Side-chain replacements in a nanobody against a bacterial nucleotidyl transferase domain

A phenylalanine on a helix, with another phenylalanine about a turn away on either side, is the most distinctive residue of this site. The target is a bacterial polymerase nucleotidyl transferase domain-containing protein, possibly just one domain of it, and the binder is a nanobody.

Target sequence: MALSKDEVIRIANAFLETIRDKQNVRQAYLFGSFAKGTAKPYGDVDLAIVLASSDSSEESPFDESFRIFHEAQEYNSLLEVVCFRQEEFDQDGGAIVKKIKQEGIRLI

Starting nanobody: EVQLVESGGGLVQAGGSLRLSCVASGITISGPLMAWYRQPPGNERDWVATIGRRLTRYADSVKGRFTVSRDNAKNTLYLQMNSLEPEDTATYYCWDNLNRIWGQGTLVTVSS

Computed backbone of the complex, before any changes:
Amino acid sequence: MALSKDEVIRIANAFLETIRDKQNVRQAYLFGSFAKGTAKPYGDVDLAIVLASSDSSEESPFDESFRIFHEAQEYNSLLEVVCFRQEEFDQDGGAIVKKIKQEGIRLI
Amino acid sequence: EVQLVESGGGLVQAGGSLRLSCVASGITISGPLMAWYRQPPGNERDWVATIGRRLTRYADSVKGRFTVSRDNAKNTLYLQMNSLEPEDTATYYCWDNLNRIWGQGTLVTVSS
Repeated sequence: MALSKDEVIRIANAFLETIRDKQNVRQAYLFGSFAKGTAKPYGDVDLAIVLASSDSSEESPFDESFRIFHEAQEYNSLLEVVCFRQEEFDQDGGAIVKKIKQEGIRLI
Repeated sequence: EVQLVESGGGLVQAGGSLRLSCVASGITISGPLMAWYRQPPGNERDWVATIGRRLTRYADSVKGRFTVSRDNAKNTLYLQMNSLEPEDTATYYCWDNLNRIWGQGTLVTVSS
């Protein structure tokens, strides 16, 4: 059964609500094939999450991303999450950040 | 351009071992989340293992038998597969979370 863009947005927003209070989410974007309207019916839901710069001691951005990625997959296996810290996202850096800013659908 | 190339697949008897490699080019894999997935013949792609900076996680079906690791100097991700079972027969893919890139896959066939 194929997912519409509206259903994909609802799935992403529902997941974001489960983590928003405990993860200091600043921005979130749907990107990739669903954002561009080229998605296959059962393609992955690409979700970018921009997190506040955390003073949380000892947890690296990579460990945070690892945890959120798996929380998302347990919530809905179609979710493919990538995380950024705010300063990483603000930099005019890698191609993926440019693509998200240019083509993404902002959810938060 | 970013590429991931898997190798090390082949035919192996049940109970045997294989070590898969995934060589990355165009990116450095020393911290970002990487994963192994597998696609059994005629089935969907299933998650196998994830490696982050210092954390790893495994699917229940492979826990204790498979080990994911990376060698940052060689820019290579590994999957050590021990005690192989016919159910492990699949094409194995490595995956780079940040760039959303899949490798081309390497076939593993486990005979009884």

Numbering runs sequentially along each chain and follows no antibody scheme. Nothing here was measured: the structures were predicted, and every change in binding came from a computational model scoring those interfaces. Each mutant was built on and compared with the baseline, meaning the best design up to that point. The first baseline was the starting nanobody, which the model could not place reliably on the target.

The first mutant combined T to F at position 50 in CDR2 with N to R at position 97 in CDR3, and was inferior by the score. Both replacements put a much larger side chain where a small polar one had been. Neither design had a dependable pose, so there were no contacts to explain the decline.

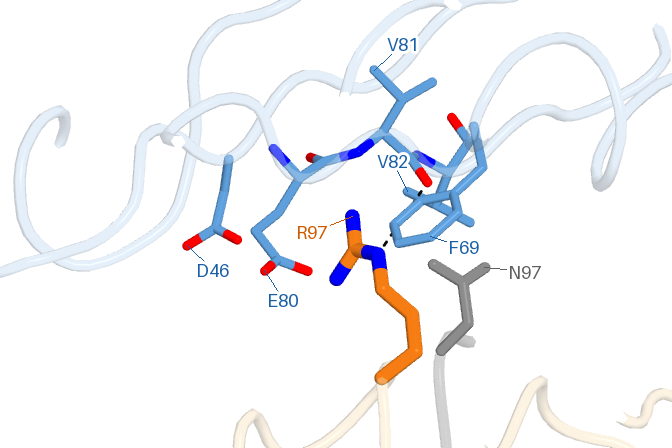
N to R at position 97 with target D46, F69, E80, V81 and V82; in the close-ups, the old side chain is gray, the new one orange and the target's residues blue. The close-ups each come from a single predicted structure, whose polar contacts are dashed; a bond that most other predictions lack is treated as absent in the text.

With L to W at position 55 in CDR2, the nanobody was again inferior by the score. Tryptophan offers more hydrophobic surface than leucine, but that only helps if the ring has somewhere to sit. The placement stayed uncertain, leaving the cause unknown.

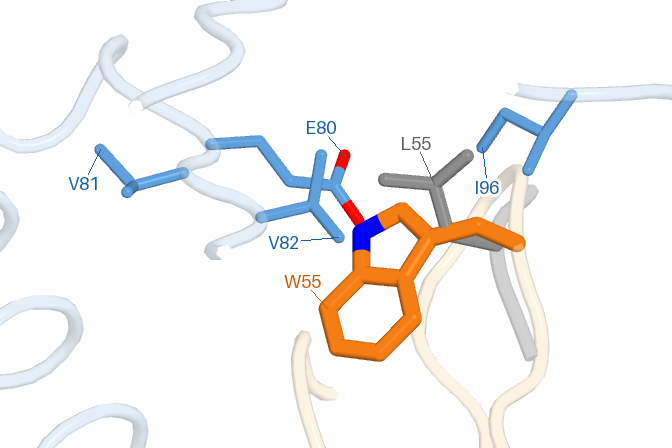
L to W at position 55 with target E80, V81, V82 and I96, the old binder laid onto the new pose.

Two CDR3 replacements came next, W to N at position 95 and R to T at position 100, and the score judged the pair inferior. They removed an aromatic ring and a positive charge at once. With the pose still unsettled, neither loss could be tied to a target residue.

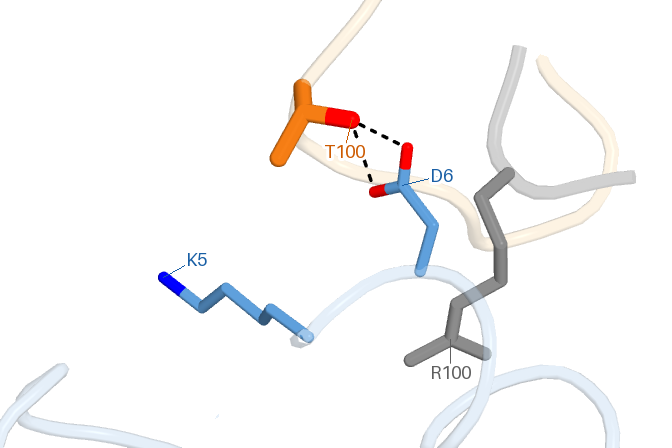
R to T at position 100 with target K5 and D6, the old binder laid onto the new pose.

R to K at position 57 in CDR2 was superior by the score and became the baseline. The model now placed the nanobody with confidence, with its K57 lying against target F66 and H70 and forming a salt bridge to target E74. Lysine suits such a spot, since its hydrocarbon stem can rest on rings while its amine reaches an acid. Arginine can do much the same, however, and without a trustworthy earlier pose the preference remained unexplained.

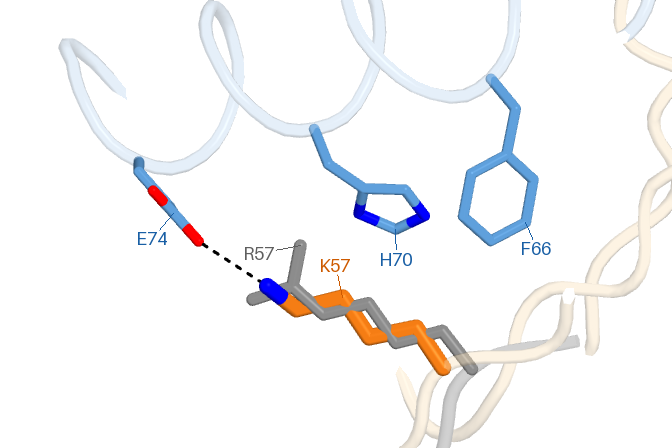
R to K at position 57 with target F66, H70 and E74.

Pairing N to G at position 97 with L to I at position 98 gave a mutant that was far inferior by the score. In the baseline, these CDR3 residues met a target strand: N97 hydrogen-bonded to the backbone of target V81, and L98 rested on target F84. The mutant had no reliable pose. Glycine removes the amide and loosens the loop, while isoleucine branches closer to the backbone than leucine, so either could have been responsible.

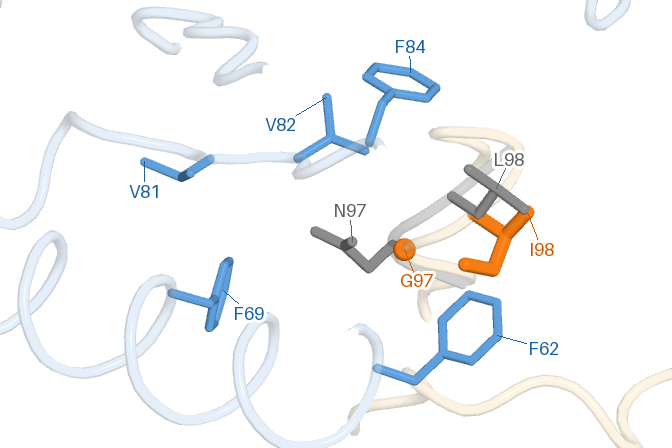
L to I at position 98 and N to G at position 97 with target F62, F69, V81, V82 and F84.

In CDR2, R to P at position 53 together with L to F at position 55 proved inferior by the score. The binder's R53 had leaned on target F62 and its L55 on target F66, but the mutant could not be placed with confidence. Proline may have bent the loop, or the phenylalanine may have been too bulky.

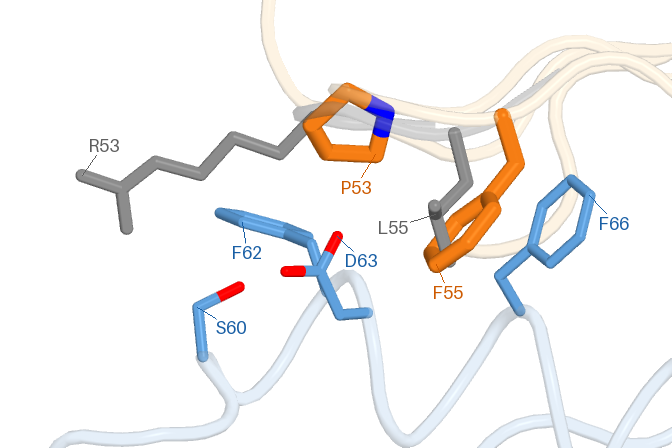
R to P at position 53 and L to F at position 55 with target S60, F62, D63 and F66.

On its own, T to H at position 50 was far inferior by the score. The binder's threonine had fitted against target F66 and H70 and hydrogen-bonded to H70. With histidine, the pose became uncertain. Histidine can also make hydrogen bonds, so the likelier trouble was fitting a ring into a space suited to threonine.

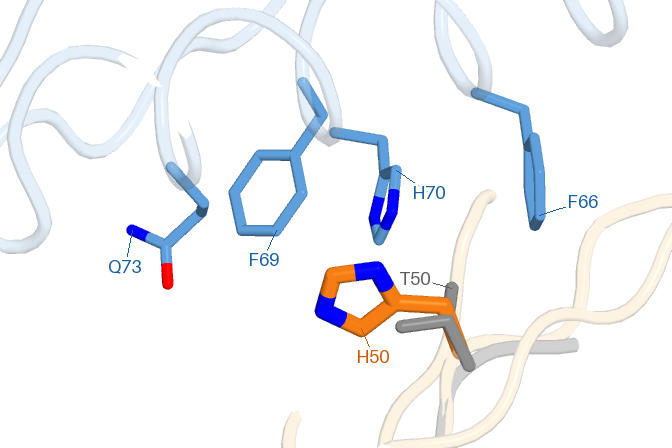
T to H at position 50 with target F66, F69, H70 and Q73.

The mutant carrying R to W at position 100 was far superior by the score and took over as the baseline. The arginine had formed a salt bridge with target D46 and both touched target E80 and hydrogen-bonded to its backbone. Tryptophan gave up those polar bonds but stayed against both acids and also reached target F31, V82 and I96. Its broad ring probably covered this largely hydrophobic patch better. Elsewhere, binder N97 gained contact with target V82, while framework Y37 lost its hydrogen bond to target Q73.

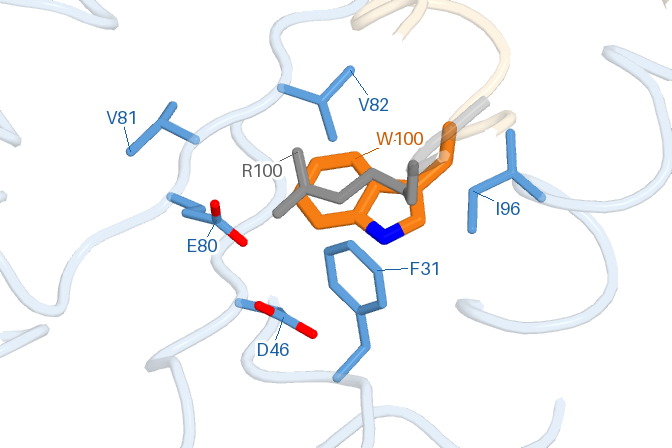
R to W at position 100 with target F31, D46, E80, V81, V82 and I96.

G to E at position 31 in CDR1, made alongside L to H at position 98, was superior by the score, and both were carried forward. Where glycine had only grazed target F62, glutamate had a side chain to lay against it. Histidine kept leucine's contact with target F84 and added hydrogen bonds to target E88 and the backbone of target C83, as suits a polar ring. Binder R53 also gained a hydrogen bond to target S60 and a salt bridge to target D63. The improvement could not be divided between the two replacements.

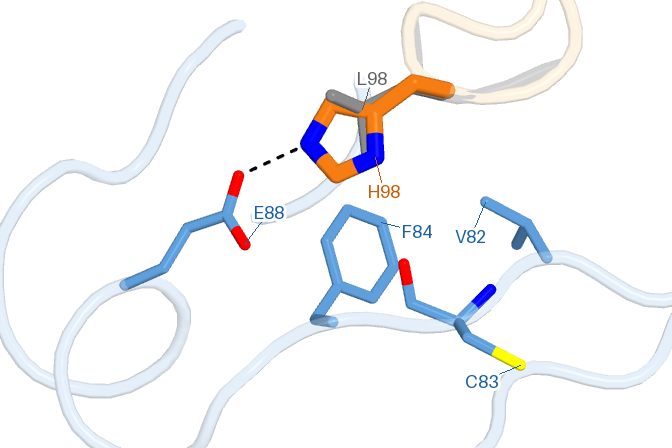
L to H at position 98 with target V82, C83, F84 and E88.

The neighbouring replacements R to K at position 54 and L to N at position 55 were together superior by the score, giving a new baseline. Binder R54 had formed a salt bridge with target D63, which K54 hardly reached. Binder N55 sat against target F66, as the leucine had. These contacts did not account for the gain, though they suggested that this salt bridge was dispensable and that position 55 did not need a greasy side chain.

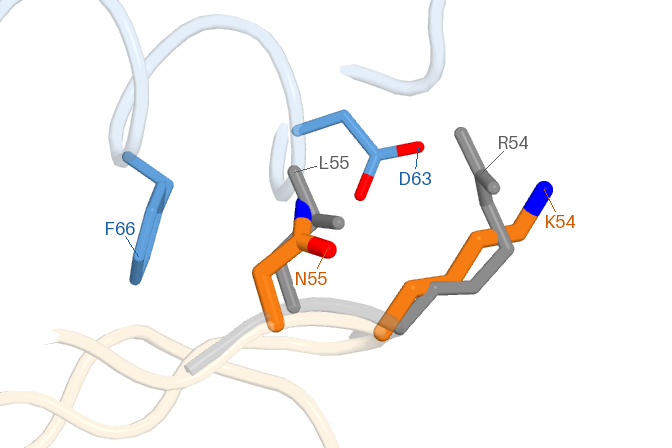
L to N at position 55 and R to K at position 54 with target D63 and F66.

When G to L at position 52 was combined with R to Y at position 53, the result was far inferior by the score. Leucine pressed on target F66, which glycine had only brushed. Tyrosine, however, found no stable partner, whereas arginine had held target F62 and D63. The whole nanobody shifted, its E31 and P32 leaving target F62 and its Y37 losing a hydrogen bond to target E80. Added bulk, lost charge or both may have displaced it.

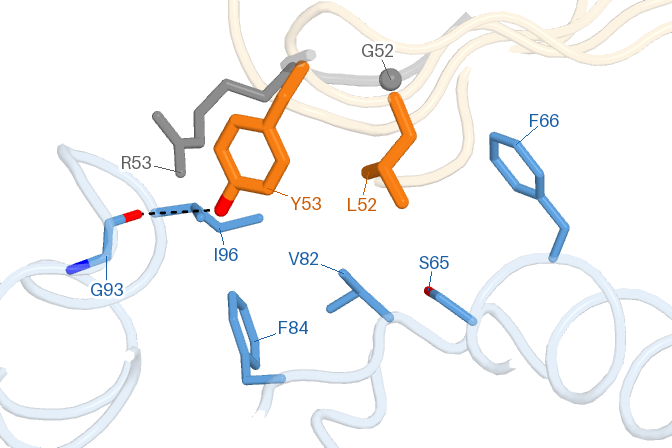
R to Y at position 53 and G to L at position 52 with target S65, F66, V82, F84, G93 and I96, the old binder laid onto the new pose.

The score rated N to F at position 97 far inferior. Asparagine had bonded to the backbone of target V81 and touched target V82, while phenylalanine lay against target F69 instead. CDR1 rearranged too: I29 met target F62, L33 traded target F69 for F62 and S65, and E31 lost its contact. Framework R45 also lost its salt bridge to target D44. The new hydrophobic contacts apparently could not make up for the lost backbone bond and the wider disturbance.

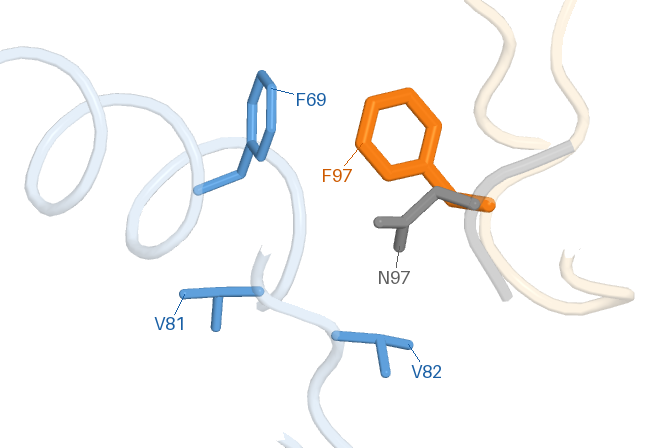
N to F at position 97 with target F69, V81 and V82.

W to R at position 100 restored the original residue there and was inferior by the score. Arginine reached target F31, V82 and I96, as tryptophan had, and made salt bridges with target D46 and E80. But binder N97 lost contact with target V82, and binder H98 lost its bond to the backbone of target C83. This suggested that tryptophan also helped seat the rest of CDR3, which charge pairing did not replace.

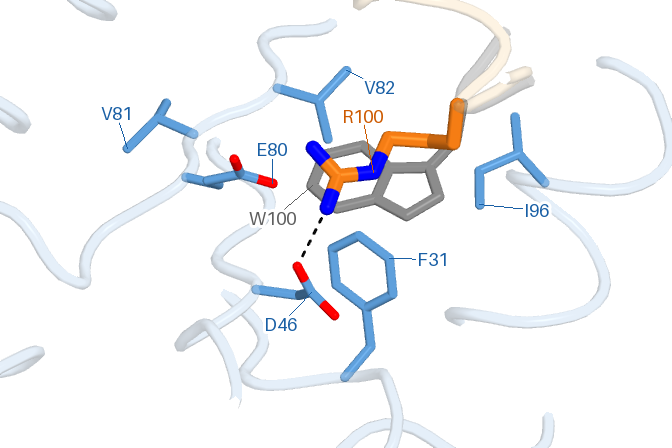
W to R at position 100 with target F31, D46, E80, V81, V82 and I96.

A mutant with K to P at position 54 and H to Y at position 98 came out far inferior by the score. Binder K54 had scarcely touched target D63, whereas binder H98 had engaged target C83, F84 and E88. No dependable pose remained. Tyrosine's longer reach may have spoiled the histidine's hydrogen bonds, but proline could equally have distorted CDR2.

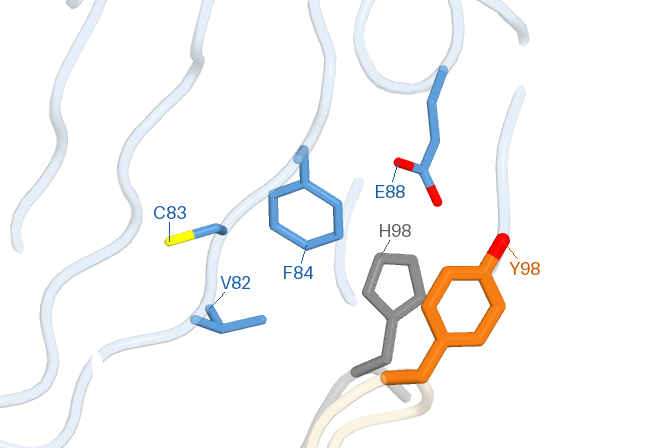
H to Y at position 98 with target V82, C83, F84 and E88, the variant laid onto the earlier design's pose.

T to I at position 56 in CDR2 left the score about level, and the baseline kept its threonine. Both side chains only skimmed target F66, so the extra hydrophobicity probably had little to act on.

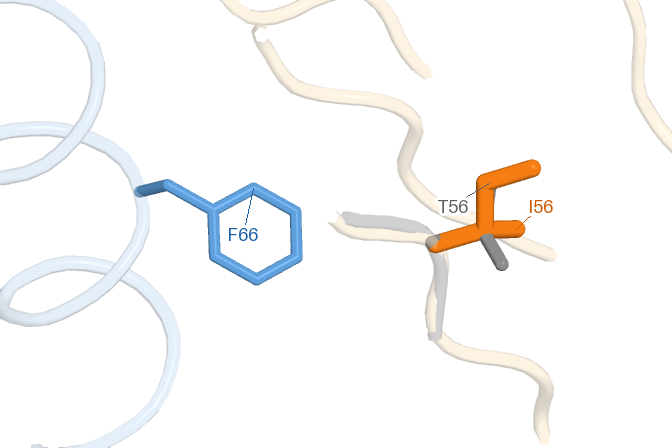
T to I at position 56 with target F66.

Together, E to K at position 31 and I to P at position 51 were far inferior by the score. Binder E31 had rested on target F62, and binder I51 had lightly touched target F66. The mutant could not be placed reliably. The charge reversal may have mattered, but so may the proline, which removes a backbone hydrogen-bond donor at the base of CDR2.

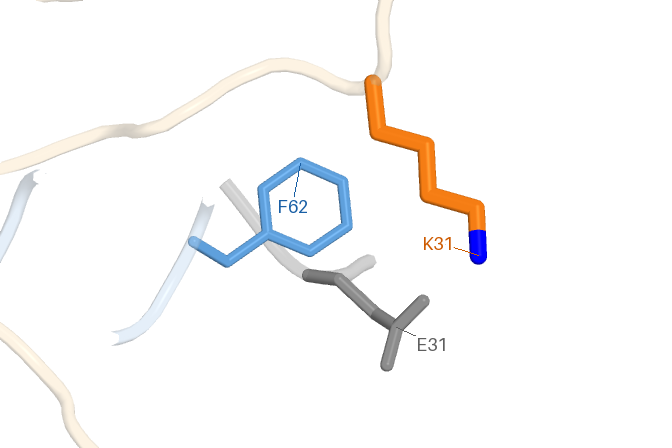
E to K at position 31 with target F62, the variant laid onto the earlier design's pose.

R to Y at position 53, this time with N to D at position 97, was far inferior by the score. Tyrosine kept the contact with target F62 but could not form arginine's salt bridge to target D63. Aspartate touched target F69 and V82 but lost the bond to the backbone of target V81, plausibly because it lacks asparagine's hydrogen-bond donor. Binder N55 gained a hydrogen bond to target D63 and binder W100 reached target V81, while binder W95 left target F69 and binder H98 lost its bond to target C83. Either replacement could have driven the decline.

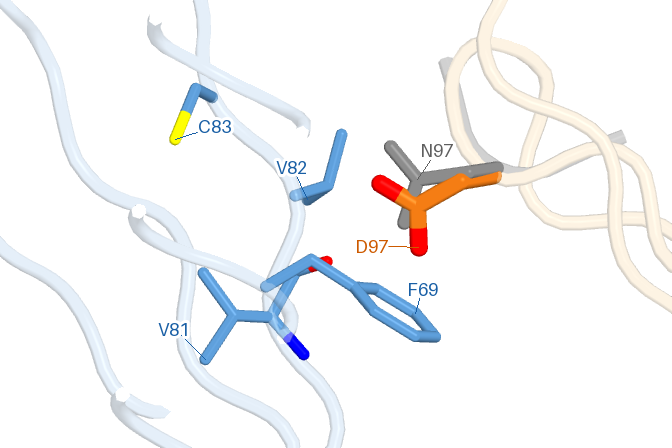
N to D at position 97 with target F69, V81, V82 and C83.

The best design overall carried E31, K54, N55, K57, H98 and W100 in place of the starting residues. It was far superior to the start by the score, with a confidently predicted interface, although whether it really binds is unknown.

Final nanobody: EVQLVESGGGLVQAGGSLRLSCVASGITISEPLMAWYRQPPGNERDWVATIGRKNTKYADSVKGRFTVSRDNAKNTLYLQMNSLEPEDTATYYCWDNHNWIWGQGTLVTVSS

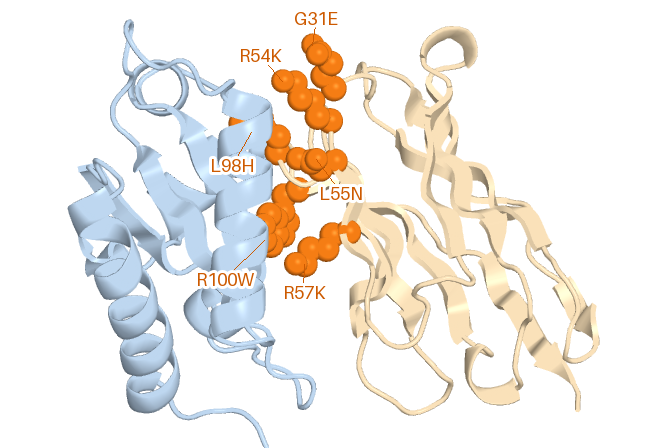
The whole final complex, with the target pale blue, the binder pale orange and the side chains that differ from the start as orange spheres.

For this target, the predictions favor a binder that covers both the aromatic helix and the nearby strand. Along the helix, binder E31, P32 and R53 covered target F62, binder L33, T50 and N55 covered target F66, and binder L33 and W95 covered target F69. Position 50 appeared to need a small side chain able to hydrogen-bond to target H70. Long, positive side chains suited the flanking acids, with binder R53 reaching target D63 and binder K57 reaching target E74. The framework took part as well, placing W47 on target H70 and Q73, E44 on target Y42, R45 by target D44 and E80, and Y37 by target E80.

Along the strand, the predictions favor a small amide at binder position 97 for the backbone of target V81, a compact polar ring at 98 for target C83, F84 and E88, and a large aromatic at 100 over target F31, V82 and I96. They argue against rings at binder positions 50 and 97, and against trading W100 for salt bridges. Prolines in CDR2 and the loss of R53 also look risky, although those were only tried alongside other replacements.